# Mutating a nanobody against a DUF126 protein

The surface this nanobody covers is a stretch of loops on a DUF126 domain-containing protein from Actinomycetota. It offers a glutamate beside an arginine, a small patch of valine and threonines, and exposed backbone.

Target sequence: MRGRCLHAGTAVGRVLVLSEPLSLWGGADAATGVITDERHPQCGELLGGRIVVMPGSRGSSSSASVLAEMLRAGVGPAGLVVPRADPILVIGALVAEELYGRGIPIVELADVSELRQNTSVRVTAVGEHAVIEEEA

Starting nanobody: QVQLVESGGGLVQAGGSLRLSCAASGSVSSIRFAGWYRQAPGKQREVVATSRRDGSTDYADSVKGRFTISRDNDKNTVDLQMNNLKPEDTADYYCRALIRDRGGPVGVYWGQGTQVTVSS

Computed backbone of the complex, before any changes:
């Protein structure tokens, strides 16, 4: 699969497709990477080490700091896939990279239908382009 | 260290009732989102009932009207009353809870499971 690079990086991880939008601020625990939003269908899932596919943006500017803190603590996503550019998520990854050396790839894909739940994938985001490939 | 322990499973005839209990022990500050899940042989684990801190609940369509989830935050328990049991309810039943540890972080915990068998 091919997309646009929003934040450069490479990662391998199992896909977690979020069935509904999630705000990291108030909806995830920065120390454990647990989805804590009790109204979210995937409440209790772990974000840590996953290639997280977000169905859309649900913005709070505080989500950038939650993402950066999860990445600092080693419990954040290994990479993010979004249908449209999300500057809050990009800022969070940028902060994590600049302060802790722990940034992640963020990829824009218009069509995520071939990303299946729990499939292991490799994300390569370089320059303006990104590639997502299944791993065995 | 937090542990969840289920009890109340067993063998029951169709139409009968059982009450499952899930007790949280250890460094429990609060139980947040909690629920009961089940897994029949050869099937995927599915949600049965969930309970939020604000008192709201959700049920799978297959158990709605027959099962009632309840919680006691003082005793740190989450119970499932199962009425009008059917053979299709036969499964291993698991308690899951999001628990805030004393000191702040929220973790996810599962019980070991309790077997429910509904004979026809």
């Amino acid at each position: 699969m091919r997309g646009r690079c929003l934040h450069a990086g490479t990662a391998v991880g199992r896909v977690l497709v979020l069935s509904e939008p999630l705000s990291l601020w108030g909806g995830a625990d920065a120390a454990t990477g647990v989805i804590t939003d009790e109204r979210h269908p995937q409440c209790g899932e772990l974000l840590g080490g996953r290639i997280v596919v977000m169905p859309g943006s649900r913005g709070s500017s505080s989500s950038a700091s939650v993402l950066a803190e999860m990445l600092r603590a080693g419990v954040g996503p290994a990479g993010l896939v979004v249908p449209r550019a999300d500057p809050i998520l990009v800022i969070g990854a940028l902060v994590a990279e600049e302060l802790y050396g722990r940034g992640i790839p963020i990829v824009e894909l218009a069509d995520v239908s071939e990303l299946r739940q729990n499939t292991s994938v490799r994300v390569t985001a370089v320059g303006e382009h990104a590639v997502i490939e299944e791993e065995a | 260290q937090v542990q969840l322990v289920e009890s109340g499973g067993g063998l029951v005839q169709a139409g009968g009732s059982l009450r499952l209990s899930c007790a949280a022990s250890g460094s429990v500050s609060s139980i947040r989102f909690a629920g009961w899940y089940r897994q029949a042989p050869g099937k995927q684990r599915e949600v049965v009932a969930t309970s939020r801190r604000d008192g709201s609940t959700d049920y799978a369509d297959s158990v709605k009207g027959r099962f009632t989830i309840s919680r006691d935050n003082d005793k740190n328990t989450v119970d499932l009353q199962m009425n009008n049991l059917k053979p299709e309810d036969t499964a291993d039943y698991y308690c899951r809870a999001l628990i805030r540890d004393r000191g702040g972080p929220v973790g996810v915990y599962w019980g070991q499971g309790t077997q429910v068998t509904v004979s026809s």

Every structure here is computed, and every effect on binding is a judgment of a predicted interface rather than a measurement. Each variant mutates the binder and is compared with the parent sequence, the best design so far.

## V106I

Q: Binder Val106, in CDR3, lies against target Thr36 and makes backbone hydrogen bonds to target Asp29 and Thr32. Following V106I, how does the binder compare with the parent sequence?

A: It is predicted to bind better, and V106I is carried forward. Isoleucine keeps those contacts, while binder Arg96 gains packing and a hydrogen bond with target Gly44. The extra carbon may settle the loop more snugly.

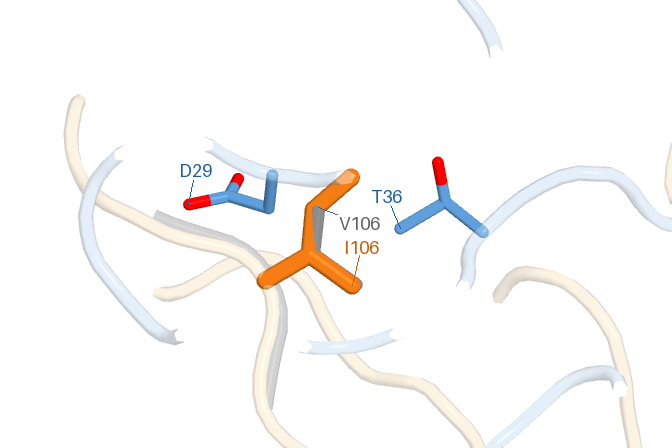
V106I beside target Asp29 and Thr36, with the old side chain gray, the new one orange and target residues blue. Dashes in these pictures mark polar contacts in a single prediction; the description keeps to bonds found in a majority of the models.

## R52Y

Q: Binder Arg52, in CDR2, lies along target Glu38 and Arg39 and hydrogen-bonds to the Glu38 backbone. If we introduce R52Y, should we expect improvement?

A: No, expect a steep decline. The variant cannot be placed reliably on the target. Arginine's reach and hydrogen bond probably outweigh any repulsion from target Arg39.

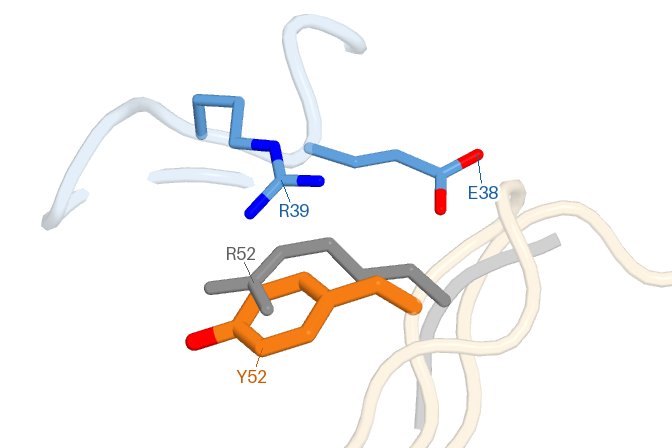
R52Y laid onto the parent's pose, with target Glu38 and Arg39.

## P105S

Q: Binder Pro105, in CDR3, rests on target Thr32. How would you describe the impact of P105S?

A: Negative, by prediction. Serine only grazes target Asp29, Ala31 and Thr32. Proline's ring may supply both packing and useful loop stiffness.

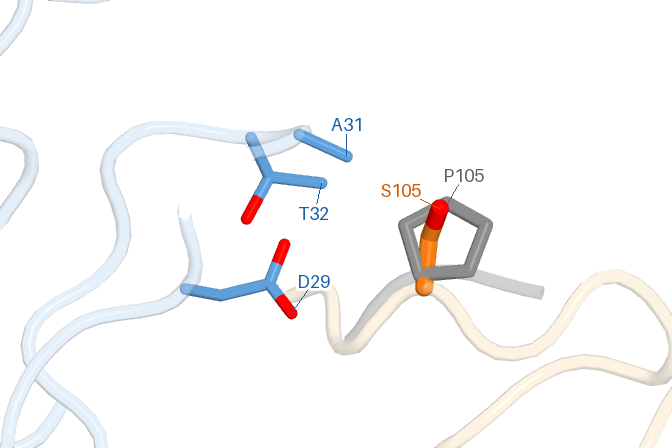
P105S with target Asp29, Ala31 and Thr32.

## G107L

Q: Binder Gly107, in CDR3, just brushes target Val34. What would you expect from G107L?

A: Expect weaker binding. Leucine meets target Thr32, and binder Val108 reaches target Gly44, so the cost may lie in losing glycine's backbone freedom.

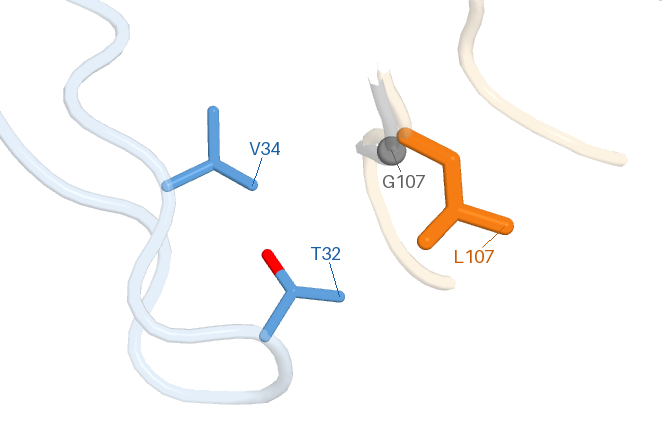
G107L with target Thr32 and Val34.

## P105N

Q: Return to binder Pro105, against target Thr32. Does the P105N variant gain or lose affinity?

A: It is predicted to lose a great deal, and no dependable bound arrangement emerges. Like serine, asparagine is polar and lacks the ring that probably shapes this loop.

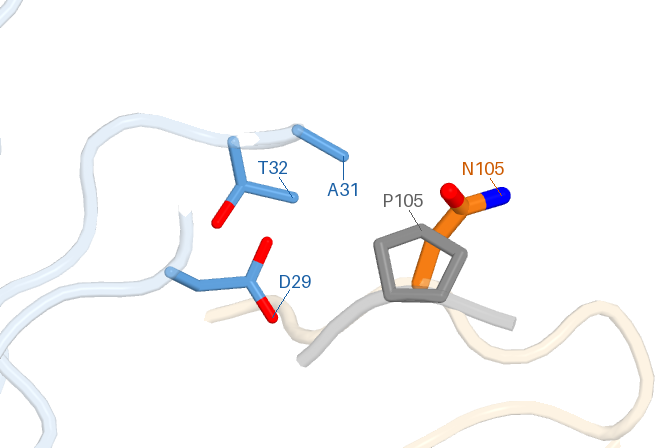
P105N laid onto the parent's pose, with target Asp29, Ala31 and Thr32.

## F33W

Q: Binder Phe33, in CDR1, sits against target Glu38 and Cys43. Following F33W, how does binding compare?

A: It is predicted to be far worse, with the binder's placement uncertain. The larger rigid ring may not fit against this target loop.

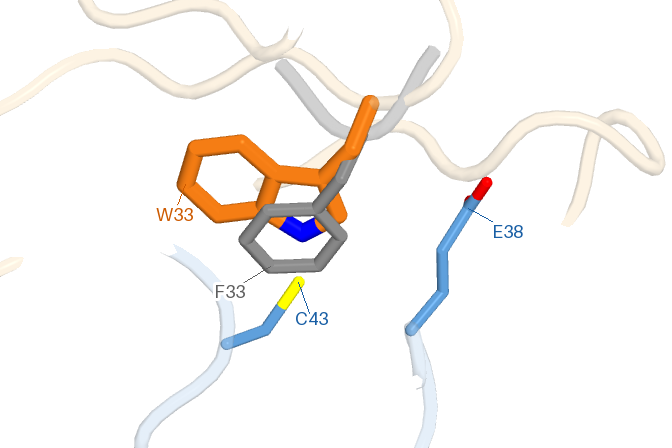
F33W laid onto the parent's pose, with target Glu38 and Cys43.

## F33Y

Q: F33Y adds a hydroxyl to that same ring beside target Glu38 and Cys43. Should the binder improve?

A: No, expect a large decline, again without a trustworthy complex. A rigid ring may hold the hydroxyl where it finds neither room nor a partner.

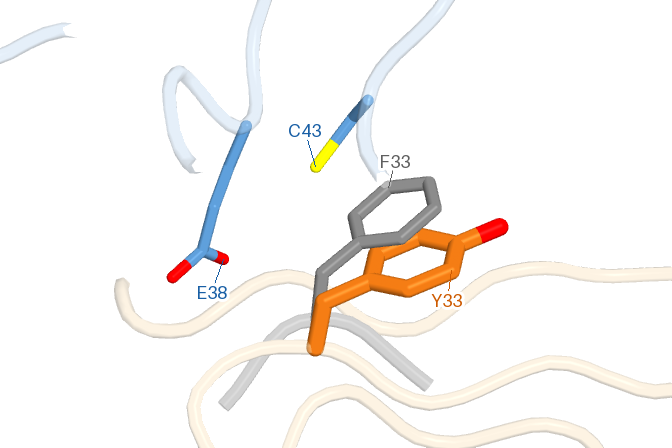
F33Y laid onto the parent's pose, with target Glu38 and Cys43.

## F33R

Q: F33R replaces the ring touching target Glu38 and Cys43 with a long, positive side chain. What is the impact?

A: Binding is predicted to improve, and F33R joins V106I in the parent sequence. Arg33 keeps both contacts and hydrogen-bonds to the backbone of target Glu38 and His40. Binder Leu98 and Val108 gain packing, although binder Arg96 lets go of target Gly44. Unlike the rings, flexible arginine can probably steer its donors toward backbone carbonyls.

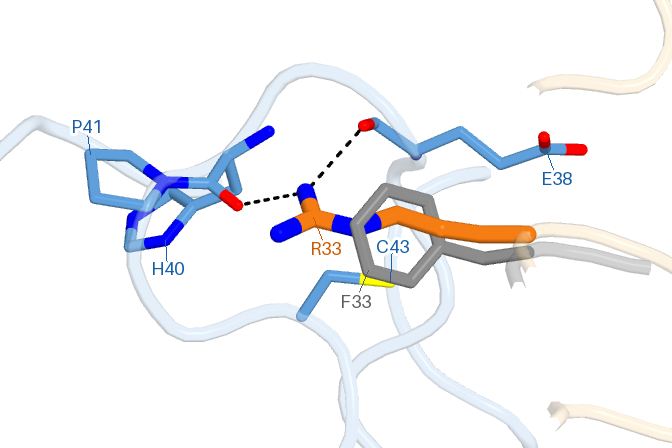
F33R with target Glu38, His40, Pro41 and Cys43.

## R53G

Q: Binder Arg53, in CDR2, leans on target Glu38 and hydrogen-bonds to it through its own backbone. What would you expect from R53G?

A: Expect roughly unchanged binding, so the parent sequence stays. Glycine retains the backbone bond, and binder Arg32 gains a salt bridge to target Glu38, perhaps offsetting the lost packing.

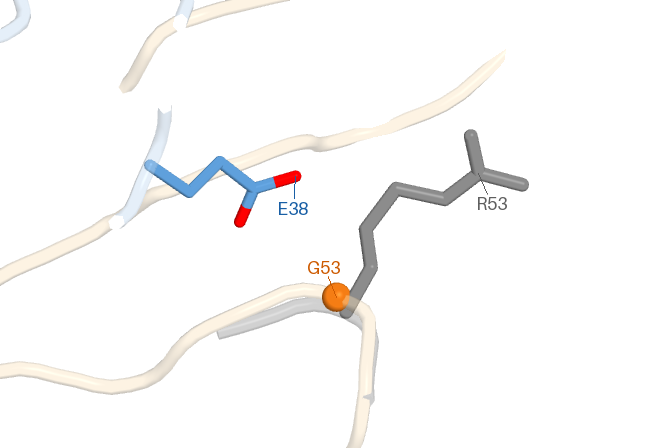
R53G with target Glu38.

## G107L alongside Arg33

Q: With Arg33 in the binder, its Gly107 still only skims target Val34. Does G107L gain or lose affinity here?

A: It loses predicted affinity. Leucine again meets target Thr32, binder Pro105 shifts from target Ala31 to Thr32, and binder Val108 leaves target Val34. Declines in both backgrounds suggest that the loop's shape depends on glycine.

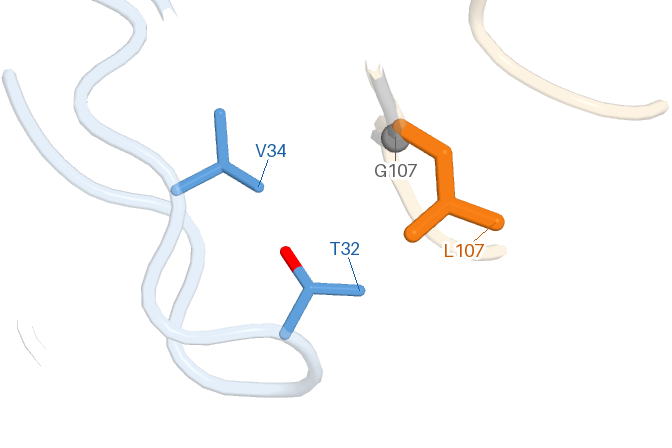
G107L with target Thr32 and Val34.

## I106F

Q: Binder Ile106 nestles against target Asp29 and Thr36, its backbone bonding to target Asp29 and Thr32. Following I106F, how does the binder compare?

A: Its modelled binding is far worse. Phenylalanine keeps the packing but loses both hydrogen bonds, and, among other shifts, binder Leu98 leaves target Cys43 and Gly44. A space that suits isoleucine better than valine seems too small for a ring.

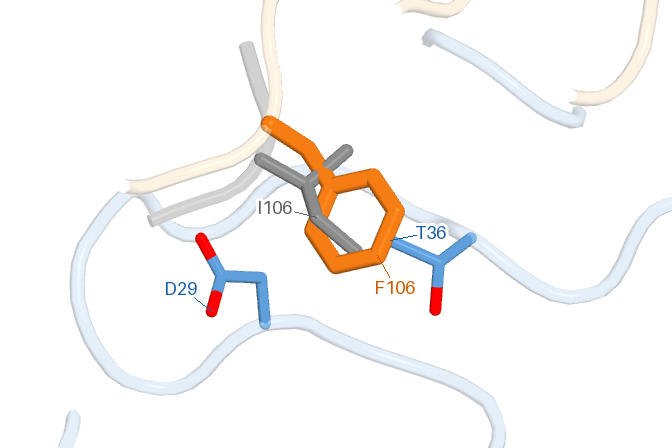
I106F with target Asp29 and Thr36.

## L98I

Q: Binder Leu98, in CDR3, spans target Val34, Thr36, Cys43 and Gly44. If we introduce L98I, should we expect improvement?

A: No, expect a sharp decline. Isoleucine reaches only target Cys43 and Gly44. Binder Ser56 and Ile106 also lose hydrogen bonds to target Arg39 and Asp29, respectively. Branching nearer the backbone probably prevents this equally sized side chain from bridging the patch.

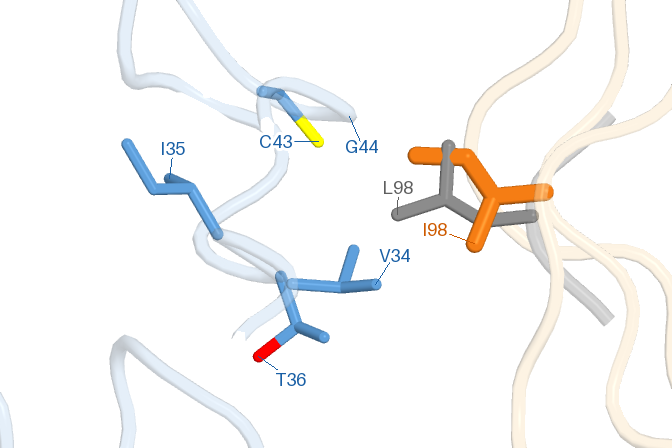
L98I with target Val34, Ile35, Thr36, Cys43 and Gly44.

## R96Y

Q: Binder Arg96, in CDR3, hydrogen-bonds to the backbone of target Cys43. How would you describe the impact of R96Y?

A: Strongly negative in the prediction, which finds no convincing placement. Tyrosine probably cannot reproduce arginine's reach to that backbone.

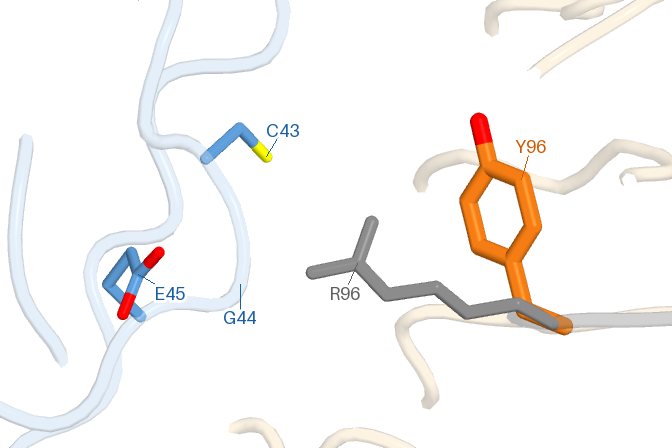
R96Y laid onto the parent's pose, with target Cys43, Gly44 and Glu45.

## R32S

Q: Binder Arg32, in CDR1, makes only glancing contact with target Glu38. What would you expect from R32S?

A: Expect much weaker binding. Serine actually sits against Glu38, so the contacts do not explain the drop. Losing a positive charge near the glutamate may matter.

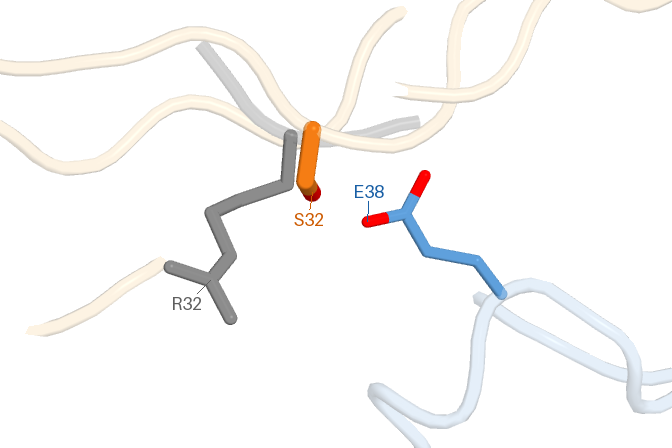
R32S with target Glu38.

## R52W

Q: Binder Arg52 still touches target Glu38 and Arg39 and bonds to the Glu38 backbone. Does R52W gain or lose affinity?

A: Predicted affinity falls steeply, and the binder has no clear position. As with tyrosine, an aromatic ring seems a poor substitute for a slender, flexible hydrogen-bond donor.

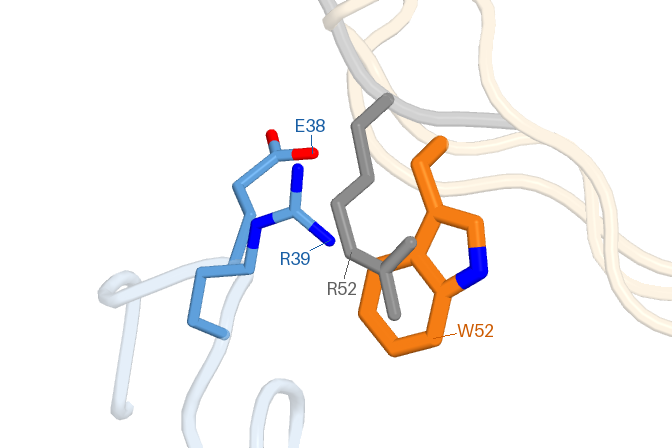
R52W laid onto the parent's pose, with target Glu38 and Arg39.

## D54Y

Q: Binder Asp54, in CDR2, forms a salt bridge with target Arg39. Following D54Y, how does binding compare?

A: It is computed to be far worse. Tyrosine finds no lasting contact, and binder Arg53 loses its packing against target Glu38. The missing charge pair is the likely cause.

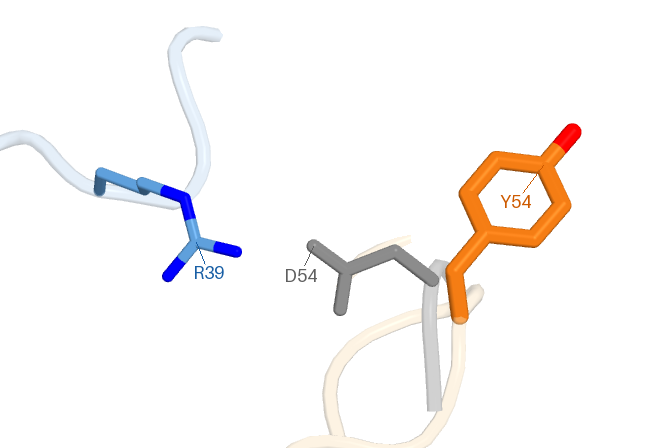
D54Y with target Arg39.

## R32N

Q: R32N puts a neutral amide where binder Arg32 grazes target Glu38. Should we expect improvement?

A: No, expect a large decline. Asparagine touches Glu38 just as lightly, so contacts again explain little. Both serine and asparagine remove the positive charge, which points to a longer-range attraction.

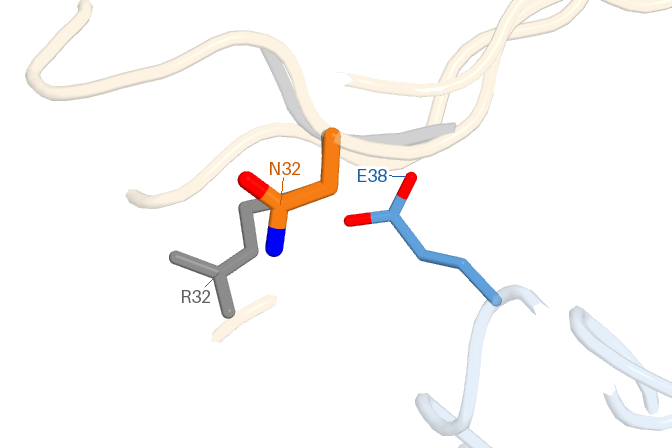
R32N with target Glu38.

## The resulting design

The best design carries V106I and F33R. It is predicted to bind far better than the starting nanobody, with moderate confidence in the modelled interface.

Final sequence: QVQLVESGGGLVQAGGSLRLSCAASGSVSSIRRAGWYRQAPGKQREVVATSRRDGSTDYADSVKGRFTISRDNDKNTVDLQMNNLKPEDTADYYCRALIRDRGGPIGVYWGQGTQVTVSS

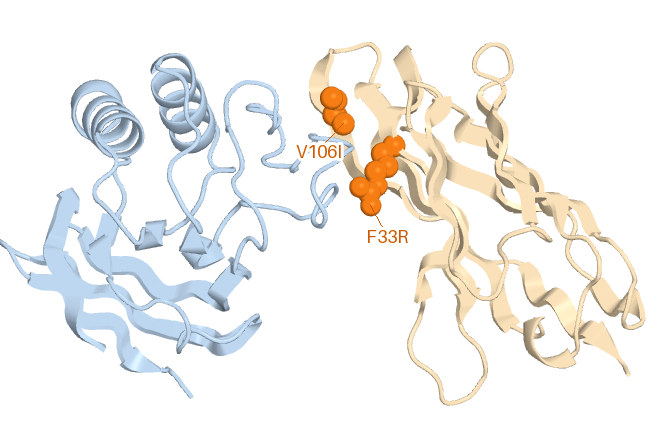
The final complex, with the target pale blue, the binder pale orange and the V106I and F33R side chains as orange spheres.

## What this target wants from a binder

The predictions favor arginines at binder positions 33, 52 and 96, where they hydrogen-bond to the backbone of target Glu38, His40 and Cys43. They also favor complementary charges, with binder Asp54 paired to target Arg39 and binder Arg32 near target Glu38. At binder position 53, the backbone bond appears to be enough.

In CDR3, they favor closely fitted aliphatic side chains: binder Leu98 across target Val34, Thr36, Cys43 and Gly44, and binder Ile106 against target Asp29 and Thr36. The flanking binder Pro105 and Gly107 probably maintain the loop's shape.

They argue against tyrosine or tryptophan at binder positions 33 and 52, tyrosine at 54 and 96, phenylalanine at 106 and isoleucine at 98. They also discourage small polar residues at 32 and 105 and leucine at 107, even where the mutation adds a contact.